# Designing a minibinder for a hemerythrin-like protein

How do you cover a greasy patch that has charged and polar groups beside it? Burying hydrocarbon is favorable, but stripping water from a polar group costs energy unless it finds a new partner. A largely helical site on a hemerythrin-like domain-containing protein from Gammaproteobacteria poses this problem. All structures and binding outcomes here are computed predictions, not assay measurements.

Target: MTGLMQTNNIPQVAMAFMNDVHAEEAELVNRLNELIEQHKKDPSVEAEIDQAMMEWIEHTVAHFERENRLMQETGFPAYSIHAEEHDRALAALNLLHKNWREQRDIVVLAEYVQINWPQWFHDHISTMDTVTALFFQQSGLTV

Starting binder, 91 residues: DKAIEKLIELIKEFFEIYMKFQKKRSDGDKNEFEKDLEKVEKKVEDFLKEAKKYDPSDSPFIIFLFKILFKLMNYIKKRAKEEEEEEEEKQ

Backbone model:
């Protein structure tokens, strides 16, 4: 709860399907954060943390692939710069997961999930996704 | 943050100009496009003068929005120039 993204704090964009996916991701990350907090008392939740991270990555890959495809189909002029940000974000998430599997470093995981990711998520949505969703809407995109 | 809001509004104005350009049907539409583009470019210049009064270097999202804005502006201008050249070759 503290320091993470609640549904009413997620910036809203012009396309409902993006708002839905953002809310789904926030729920996945909130669940992961609950496990991170439980880990302080009971490290046996590490297998559940593994599973939660895999679910988060899988959701993120699907969401980015869909957005990238729609940007290409609609002719979004800033496709390459938005897609590069998706690549960087996914690379960071994959590196976090690799570090978790190899090091079980709960402090590094907690810092990313509780500080770095919520800040990036809010800022990415309020800038890149906001602009992209406006373009989708003006293009007449229906999904 | 007012700077982020202003940048998003400028980007939105460029998208609207671009979408109108994609639907153009006549030379009059090209003249309207060029006038619209000049107006938004002037707004960008005015915004840049105001932004220099502050130090935005600590805001990576402002830098990122500037990159998008300028990349979009350059893309639209390049596309318009390419279409003008193609029309001249047909005449």
């Amino acid at each position: 709860m503290t320091g993470l993204m609640q549904t009413n704090n997620i910036p809203q964009v012009a396309m409902a399907f993006m708002n839905d996916v953002h809310a789904e991701e926030a729920e996945l990350v909130n669940r992961l954060n609950e496990l991170i907090e439980q880990h302080k008392k009971d490290p046996s939740v590490e297998a559940e943390i593994d599973q939660a991270m895999m679910e988060w990555i899988e959701h993120t890959v699907a969401h980015f692939e869909r957005e990238n495809r729609l940007m290409q189909e609609t002719g979004f002029p800033a496709y390459s710069i938005h897609a590069e940000e998706h690549d960087r974000a996914l690379a960071a998430l994959n590196l976090l997961h690799k570090n978790w599997r190899e090091q079980r470093d709960i402090v590094v995981l907690a810092e990313y999930v509780q500080i770095n990711w919520p800040q990036w998520f809010h800022d990415h949505i309020s800038t890149m996704d906001t602009v992209t969703a406006l373009f989708f809407q003006q293009s007449g995109l229906t999904v | 943050d007012k700077a982020i809001e202003k940048l998003i509004e400028l980007i939105k104005e460029f998208f609207e100009i671009y979408m109108k350009f994609q639907k153009k049907r006549s030379d009059g539409d090209k003249n309207e496009f060029e006038k619209d583009l000049e107006k938004v470019e002037k707004k960008v210049e005015d915004f840049l003068k105001e932004a220099k009064k502050y130090d935005p270097s600590d805001s990576p999202f402002i830098i990122f929005l500037f990159k998008i804005l300028f990349k979009l502006m350059n893309y639209i201008k390049k596309r318009a120039k390419e279409e003008e050249e193609e029309e001249e070759e047909k005449q």

The binder presents helices 1 and 3 to a surface where target Phe76, Ile81, Met128, Val131 and Phe135 lie among Glu85, Asp123 and Gln138. Each step mutates the incumbent, the best binder so far. Residues are the binder's unless marked as the target's.

## Step 1

What does Phe15Trp + Glu16Arg + Phe64Tyr do?

Result: A predicted loss. Phe15 in helix 1 lay against target Phe76, Val131 and Phe135, Glu16 grazed target Gln138, and Phe64 in helix 3 met target Ile81 and Met128. The variant has no reliable pose. A larger ring or a buried hydroxyl may suit these greasy spots poorly, but no mutation is isolated.

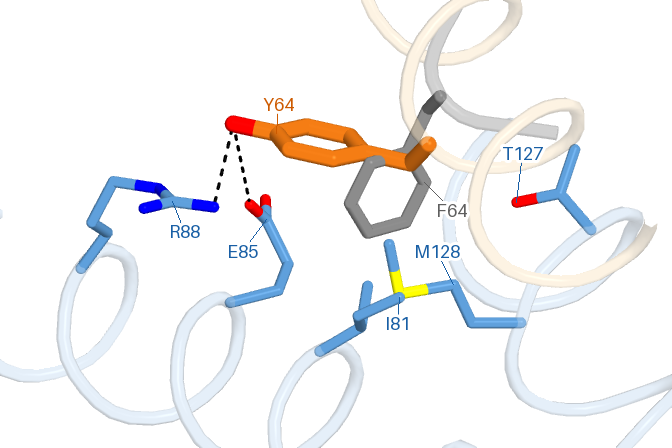
Phe64Tyr near target Ile81, Thr127 and Met128, with the old side chain gray, the new one orange and target residues blue. Each close-up shows one of several predicted models, with close polar atoms joined by dashes; the description keeps to bonds found in a majority of the models.

## Step 2

How does Met19Ala + Lys24Ala + Tyr75Gln fare?

Result: Predicted binding is essentially unchanged, so the incumbent stays. Trimming Met19 in helix 1 gives up target Phe135 and Ser139 for a brush with target Gln138. Gln75 in helix 3 hydrogen-bonds to the backbone of target Pro77, which tyrosine only grazed, while Lys67 leaves target Ile81. Loop position 24 stays clear. These changes may cancel.

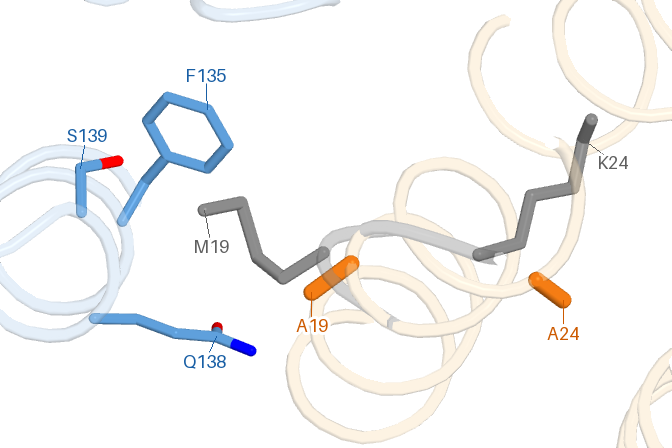
Met19Ala and Lys24Ala, with target Phe135, Gln138 and Ser139.

## Step 3

What follows from Glu13Gln + Phe14Leu + Ser57Thr?

Result: The variant ranks about level and is set aside. Neither the two helix 1 positions nor loop position 57 holds a lasting target contact, before or after, which may explain the tolerance. Lys67 again slips off target Ile81.

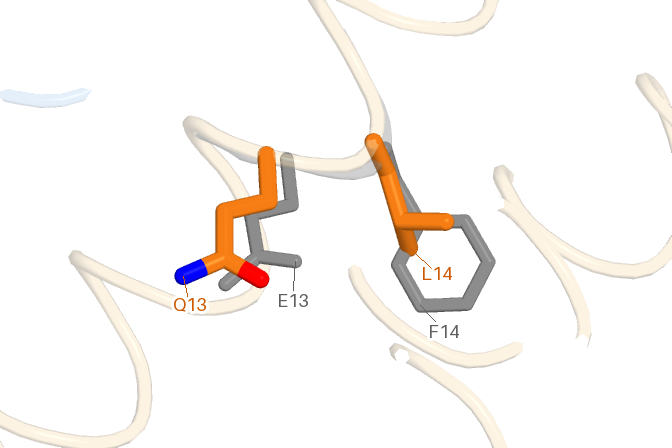
Glu13Gln and Phe14Leu, with no target residue near enough to draw.

## Step 4

Where does Ile8Leu + Ile68Tyr rank?

Result: Lower than the incumbent. Ile8 in helix 1 skimmed target Ser126 and Thr130, and Ile68 in helix 3 rested on target Ala78. The model now finds no dependable placement. Tyrosine may be too bulky against that loop, though leucine could share the blame.

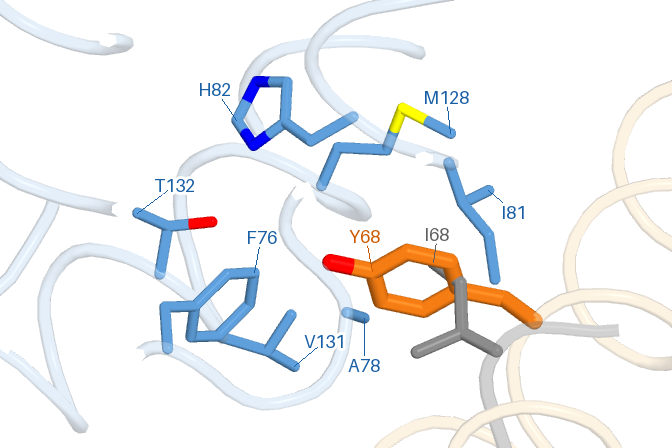
Ile68Tyr among target Phe76, Ala78, Ile81 and Val131.

## Step 5

What comes of Phe15Trp + Phe61His + Tyr75Arg?

Result: Predicted binding is reduced. Phe61 in helix 3 covered target Asp123 and Thr127, and Tyr75 grazed target Pro77, but the new pose is too uncertain to read. Both variants carrying Trp15 lose, which casts suspicion on its size without proving the case.

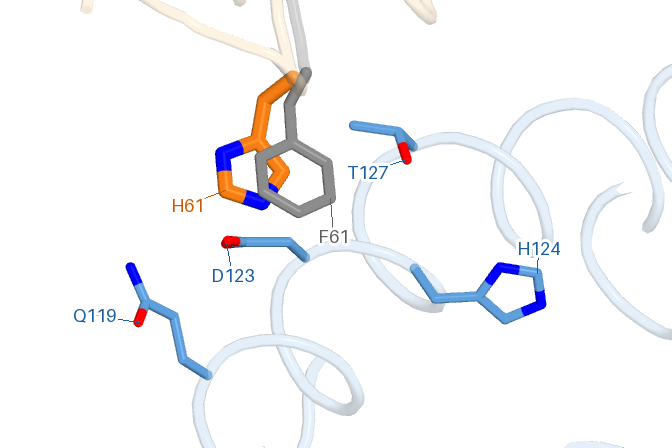
Phe61His near target Asp123, His124 and Thr127, with the variant laid onto the earlier pose.

## Step 6

How does Asp1Ser + Phe15Val compare?

Result: There is no appreciable predicted change, and neither mutation is kept. Valine gives up target Phe76 and Val131, retains target Phe135, and picks up target Leu134 and Gln138. Here a smaller hydrophobe apparently finds enough alternative packing. The N-terminal residue stays out of contact.

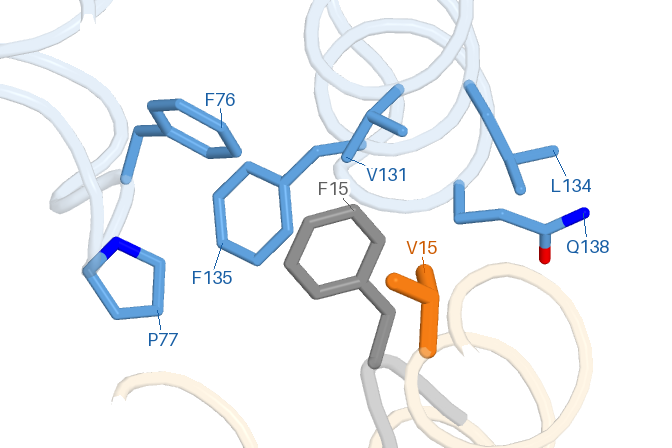
Phe15Val beside target Val131, Leu134, Phe135 and Gln138.

## Step 7

What happens with Phe15Met + Lys67Met?

Result: Roughly a tie, leaving the incumbent in place. Met15 keeps target Val131 and Phe135 and trades target Phe76 for Leu134. In helix 3, Met67 leans on target Ile81 as lysine did, suggesting that this contact uses lysine's hydrocarbon stem more than its charge.

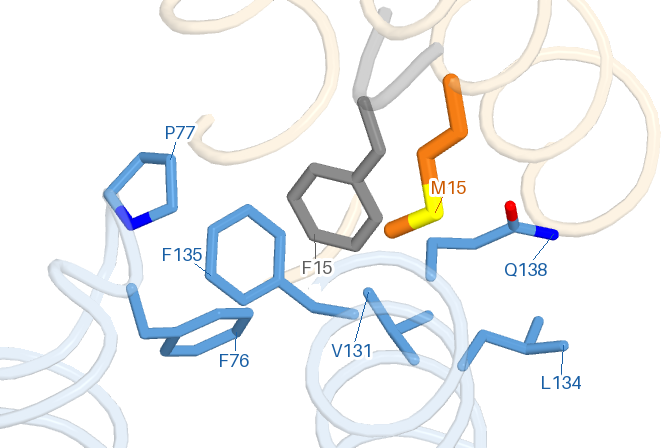
Phe15Met beside target Phe76, Val131, Leu134 and Phe135.

## Step 8

What is the effect of Phe64Arg + Leu65Tyr?

Result: The design ranks lower. These helix 3 neighbors covered target Ile81, Met128 and Thr127, and their replacements yield no trustworthy pose. Burying arginine's charge against hydrocarbon is probably costly, and tyrosine may crowd the space leucine filled.

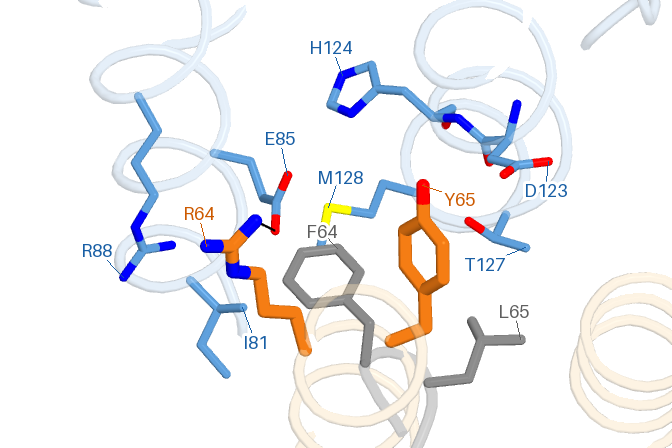
Phe64Arg and Leu65Tyr near target Ile81, Glu85, Thr127 and Met128.

## Step 9

How does Glu13Gln + Met19Gly do?

Result: A predicted gain, making this the new incumbent. Gly19 abandons methionine's contacts with target Phe135 and Ser139, Gln13 still touches nothing steadily, and Ile4 now reaches target Thr127. Removing the side chain may let helix 1 settle differently. Yet Ala19 and Gln13 each appeared in a neutral step, and the contacts do not fully explain the gain.

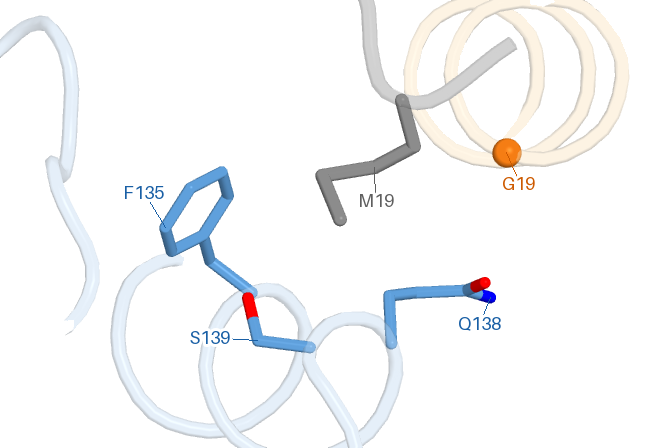
Met19Gly beside target Phe135, Gln138 and Ser139.

## Step 10

What does Ile8Val + Glu38Lys + Ile63Lys bring?

Result: Predicted binding is improved, and all three carry forward. Val8 sits against target Thr127, where isoleucine only skimmed target Ser126 and Thr130. Lys63 in helix 3 brushes target Ile81, while position 38 in helix 2 stays clear.

Elsewhere, Phe15 gains packing and a backbone hydrogen bond with target Gln138, and Phe61 reaches target Glu85. Ile4 and Lys12 release target Thr127 and Leu134, respectively. This suggests a reseated binder, with no single mutation to credit.

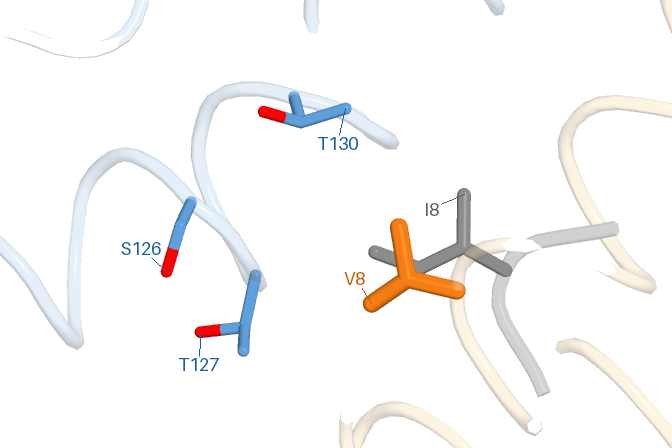
Ile8Val near target Ser126, Thr127 and Thr130.

## Step 11

Where does Glu16Asp + Tyr18Met land?

Result: It ranks higher and becomes the incumbent. In helix 1, Met18 nestles against target Gln138, which Tyr18 by now only grazed. A flexible chain may fit there better than a rigid ring. Position 16 has no steady contact either way, and Phe15 loses its backbone hydrogen bond, so the cause remains uncertain.

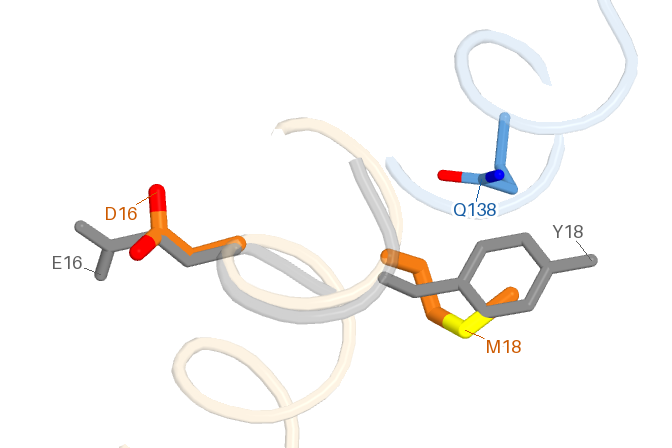
Tyr18Met and Glu16Asp, with target Gln138.

## Step 12

What about Phe15Val + Gln22Arg + Phe61Ala?

Result: A large predicted loss. Gln22 in helix 1 made hydrogen bonds with target Gln138, including to its backbone, whereas arginine merely skims that area. Val15 loses target Leu134 and Phe135. Ala61 keeps target Thr127 but sheds target Glu85, Asp123, His124 and Met128. Val8 also leaves target Thr127, though Lys12 regains target Leu134.

Val15 was tolerated in step 6, but in a different background, so all three mutations remain suspects.

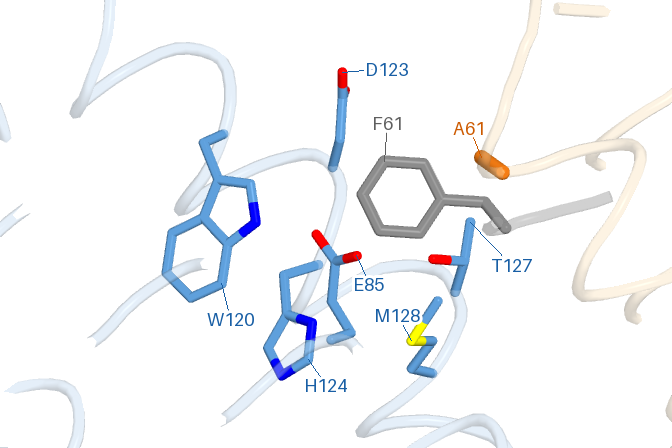
Phe61Ala near target Glu85, Asp123, His124, Thr127 and Met128.

## Step 13

How does Val8Ser + Phe64Trp + Leu65Gln perform?

Result: It ranks far lower. Phe64 was nested among target Phe76, Ala78, Ile81, His82, Met128 and Val131, while Val8 and Leu65 both met target Thr127. No convincing pose remains. Tryptophan may overfill the pocket, and the polar replacements likely weaken the nearby packing.

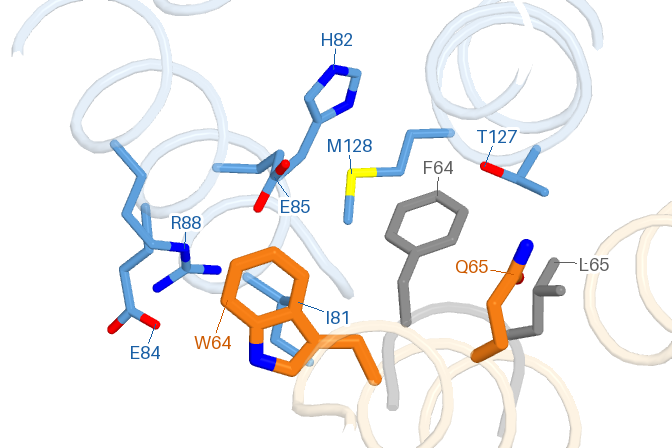
Phe64Trp and Leu65Gln near target Ile81, His82, Thr127 and Met128, with the variant superimposed on the earlier pose.

## Step 14

What does Lys12Arg + Pro60Gln change?

Result: Predicted binding is sharply reduced. In helix 1, Arg12 settles on target Leu134, which lysine only brushed. But Pro60 in helix 3 lay against target Glu85, and glutamine scarcely reaches it. Val8, Phe61 and Lys63 lose target Thr127, Glu85 and Ile81, respectively. Proline's rigid ring may help position helix 3.

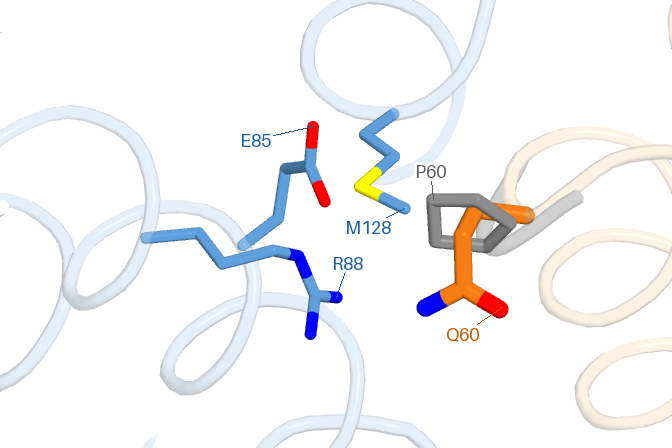
Pro60Gln near target Glu85, Arg88 and Met128.

## Step 15

What becomes of Phe15Tyr + Gln22Asp?

Result: The predicted loss is large. Phe15 lay on target Leu134, Phe135 and Gln138, with Gln22 hydrogen-bonded to the last, and the variant cannot be placed reliably. Tyrosine brings a hydroxyl to a greasy spot, while aspartate is shorter than glutamine and lacks its side-chain hydrogen-bond donor. Either could be responsible.

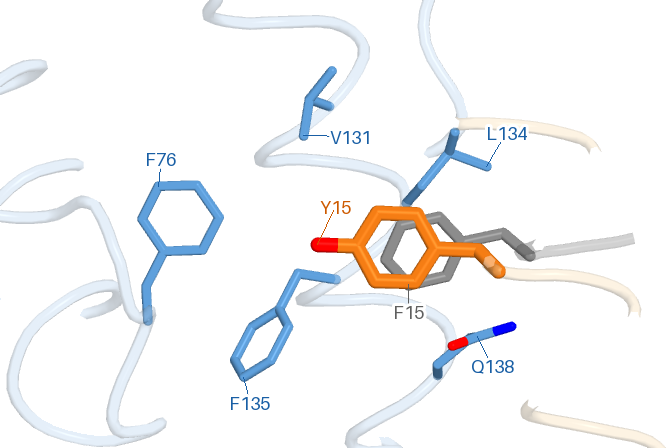
Phe15Tyr among target Phe76, Val131, Leu134, Phe135 and Gln138.

## Step 16

What is the outcome of Ile4Lys + Leu7Met + Phe61Ala?

Result: A predicted gain, and the variant takes over as incumbent. In helix 1, Ile4 only grazed target Thr127. Lys4 lies against it and forms a salt bridge with target Asp123, while position 7 stays out of contact. Ala61 again keeps only target Thr127, and Pro60 adds target Arg88.

A complementary charge plausibly suits this aspartate better than an aromatic ring does. Ala61 can evidently belong to an improved design, which shifts suspicion in step 12 toward Val15 and Arg22.

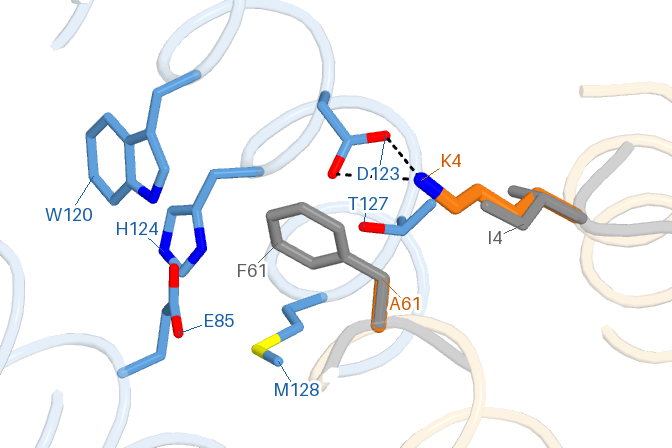
Phe61Ala and Ile4Lys near target Asp123, His124, Thr127 and Met128.

## Step 17

How does Lys12Arg + Glu45Ile + Leu72Thr rank?

Result: About even, so the incumbent stands. Arg12 again settles on target Leu134, and the Gly19 backbone hydrogen-bonds to target Gln138, without a net predicted benefit. Positions 45 in helix 2 and 72 in helix 3 have no steady contact before or after. Tolerance of Arg12 here points to Pro60Gln as the likelier problem in step 14.

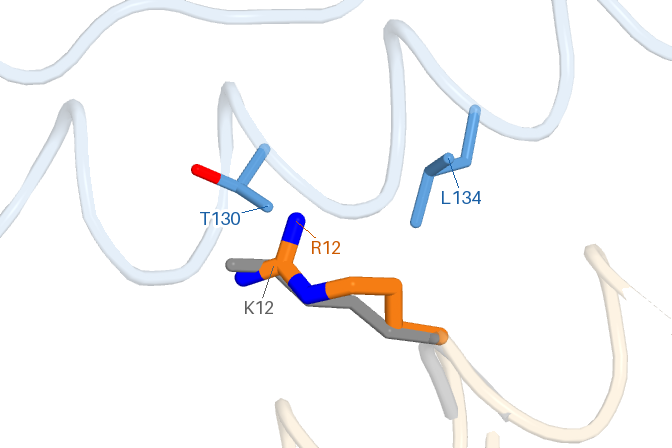
Lys12Arg beside target Thr130 and Leu134.

## What does this target want?

The best design comes from step 16 and accumulates the mutations of steps 9, 10, 11 and 16. It ranks far higher than the start, with a confidently predicted interface.

Final binder: DKAKEKMVELIKQFFDIMGKFQKKRSDGDKNEFEKDLKKVEKKVEDFLKEAKKYDPSDSPAIKFLFKILFKLMNYIKKRAKEEEEEEEEKQ

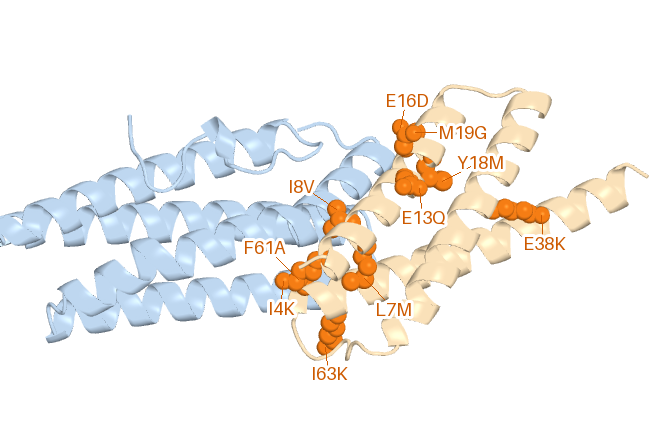
The final complex, with the target pale blue, the binder pale orange and side chains that differ from the start as orange spheres.

The predictions favor a hydrophobic center on helix 3: Phe64 in the pocket around target Ile81, Met128 and Val131, with Ile68 beside it on target Phe76 and Ala78. Helix 1 adds Ile11 on target Val131 and Phe15 on target Leu134 and Phe135. Valine and methionine at 15 were tolerated in the starting background.

Around target Thr127, the predictions favor small to medium nonpolar side chains: Val8, Ala61 and Leu65. At the rim, they favor Lys4 opposite target Asp123 and Pro60 against target Glu85 and Arg88. Lys63 and Lys67 rest on target Ile81, and Lys71 on target Pro77. Near target Gln138, Met18 and Gly19 arrived with gains, and Gln22 seems worth keeping, although none is among the final model's main contacts.

What should be avoided? Variants with tryptophan or tyrosine at 15 or 64, arginine at 64, tyrosine at 68, or a replacement for Gln22, Pro60 or Leu65 all rank lower. Each carried other mutations, so these warnings are inferences. Overall, the predictions favor snug hydrocarbon in the center and polar groups at the edge, where they can find partners or water.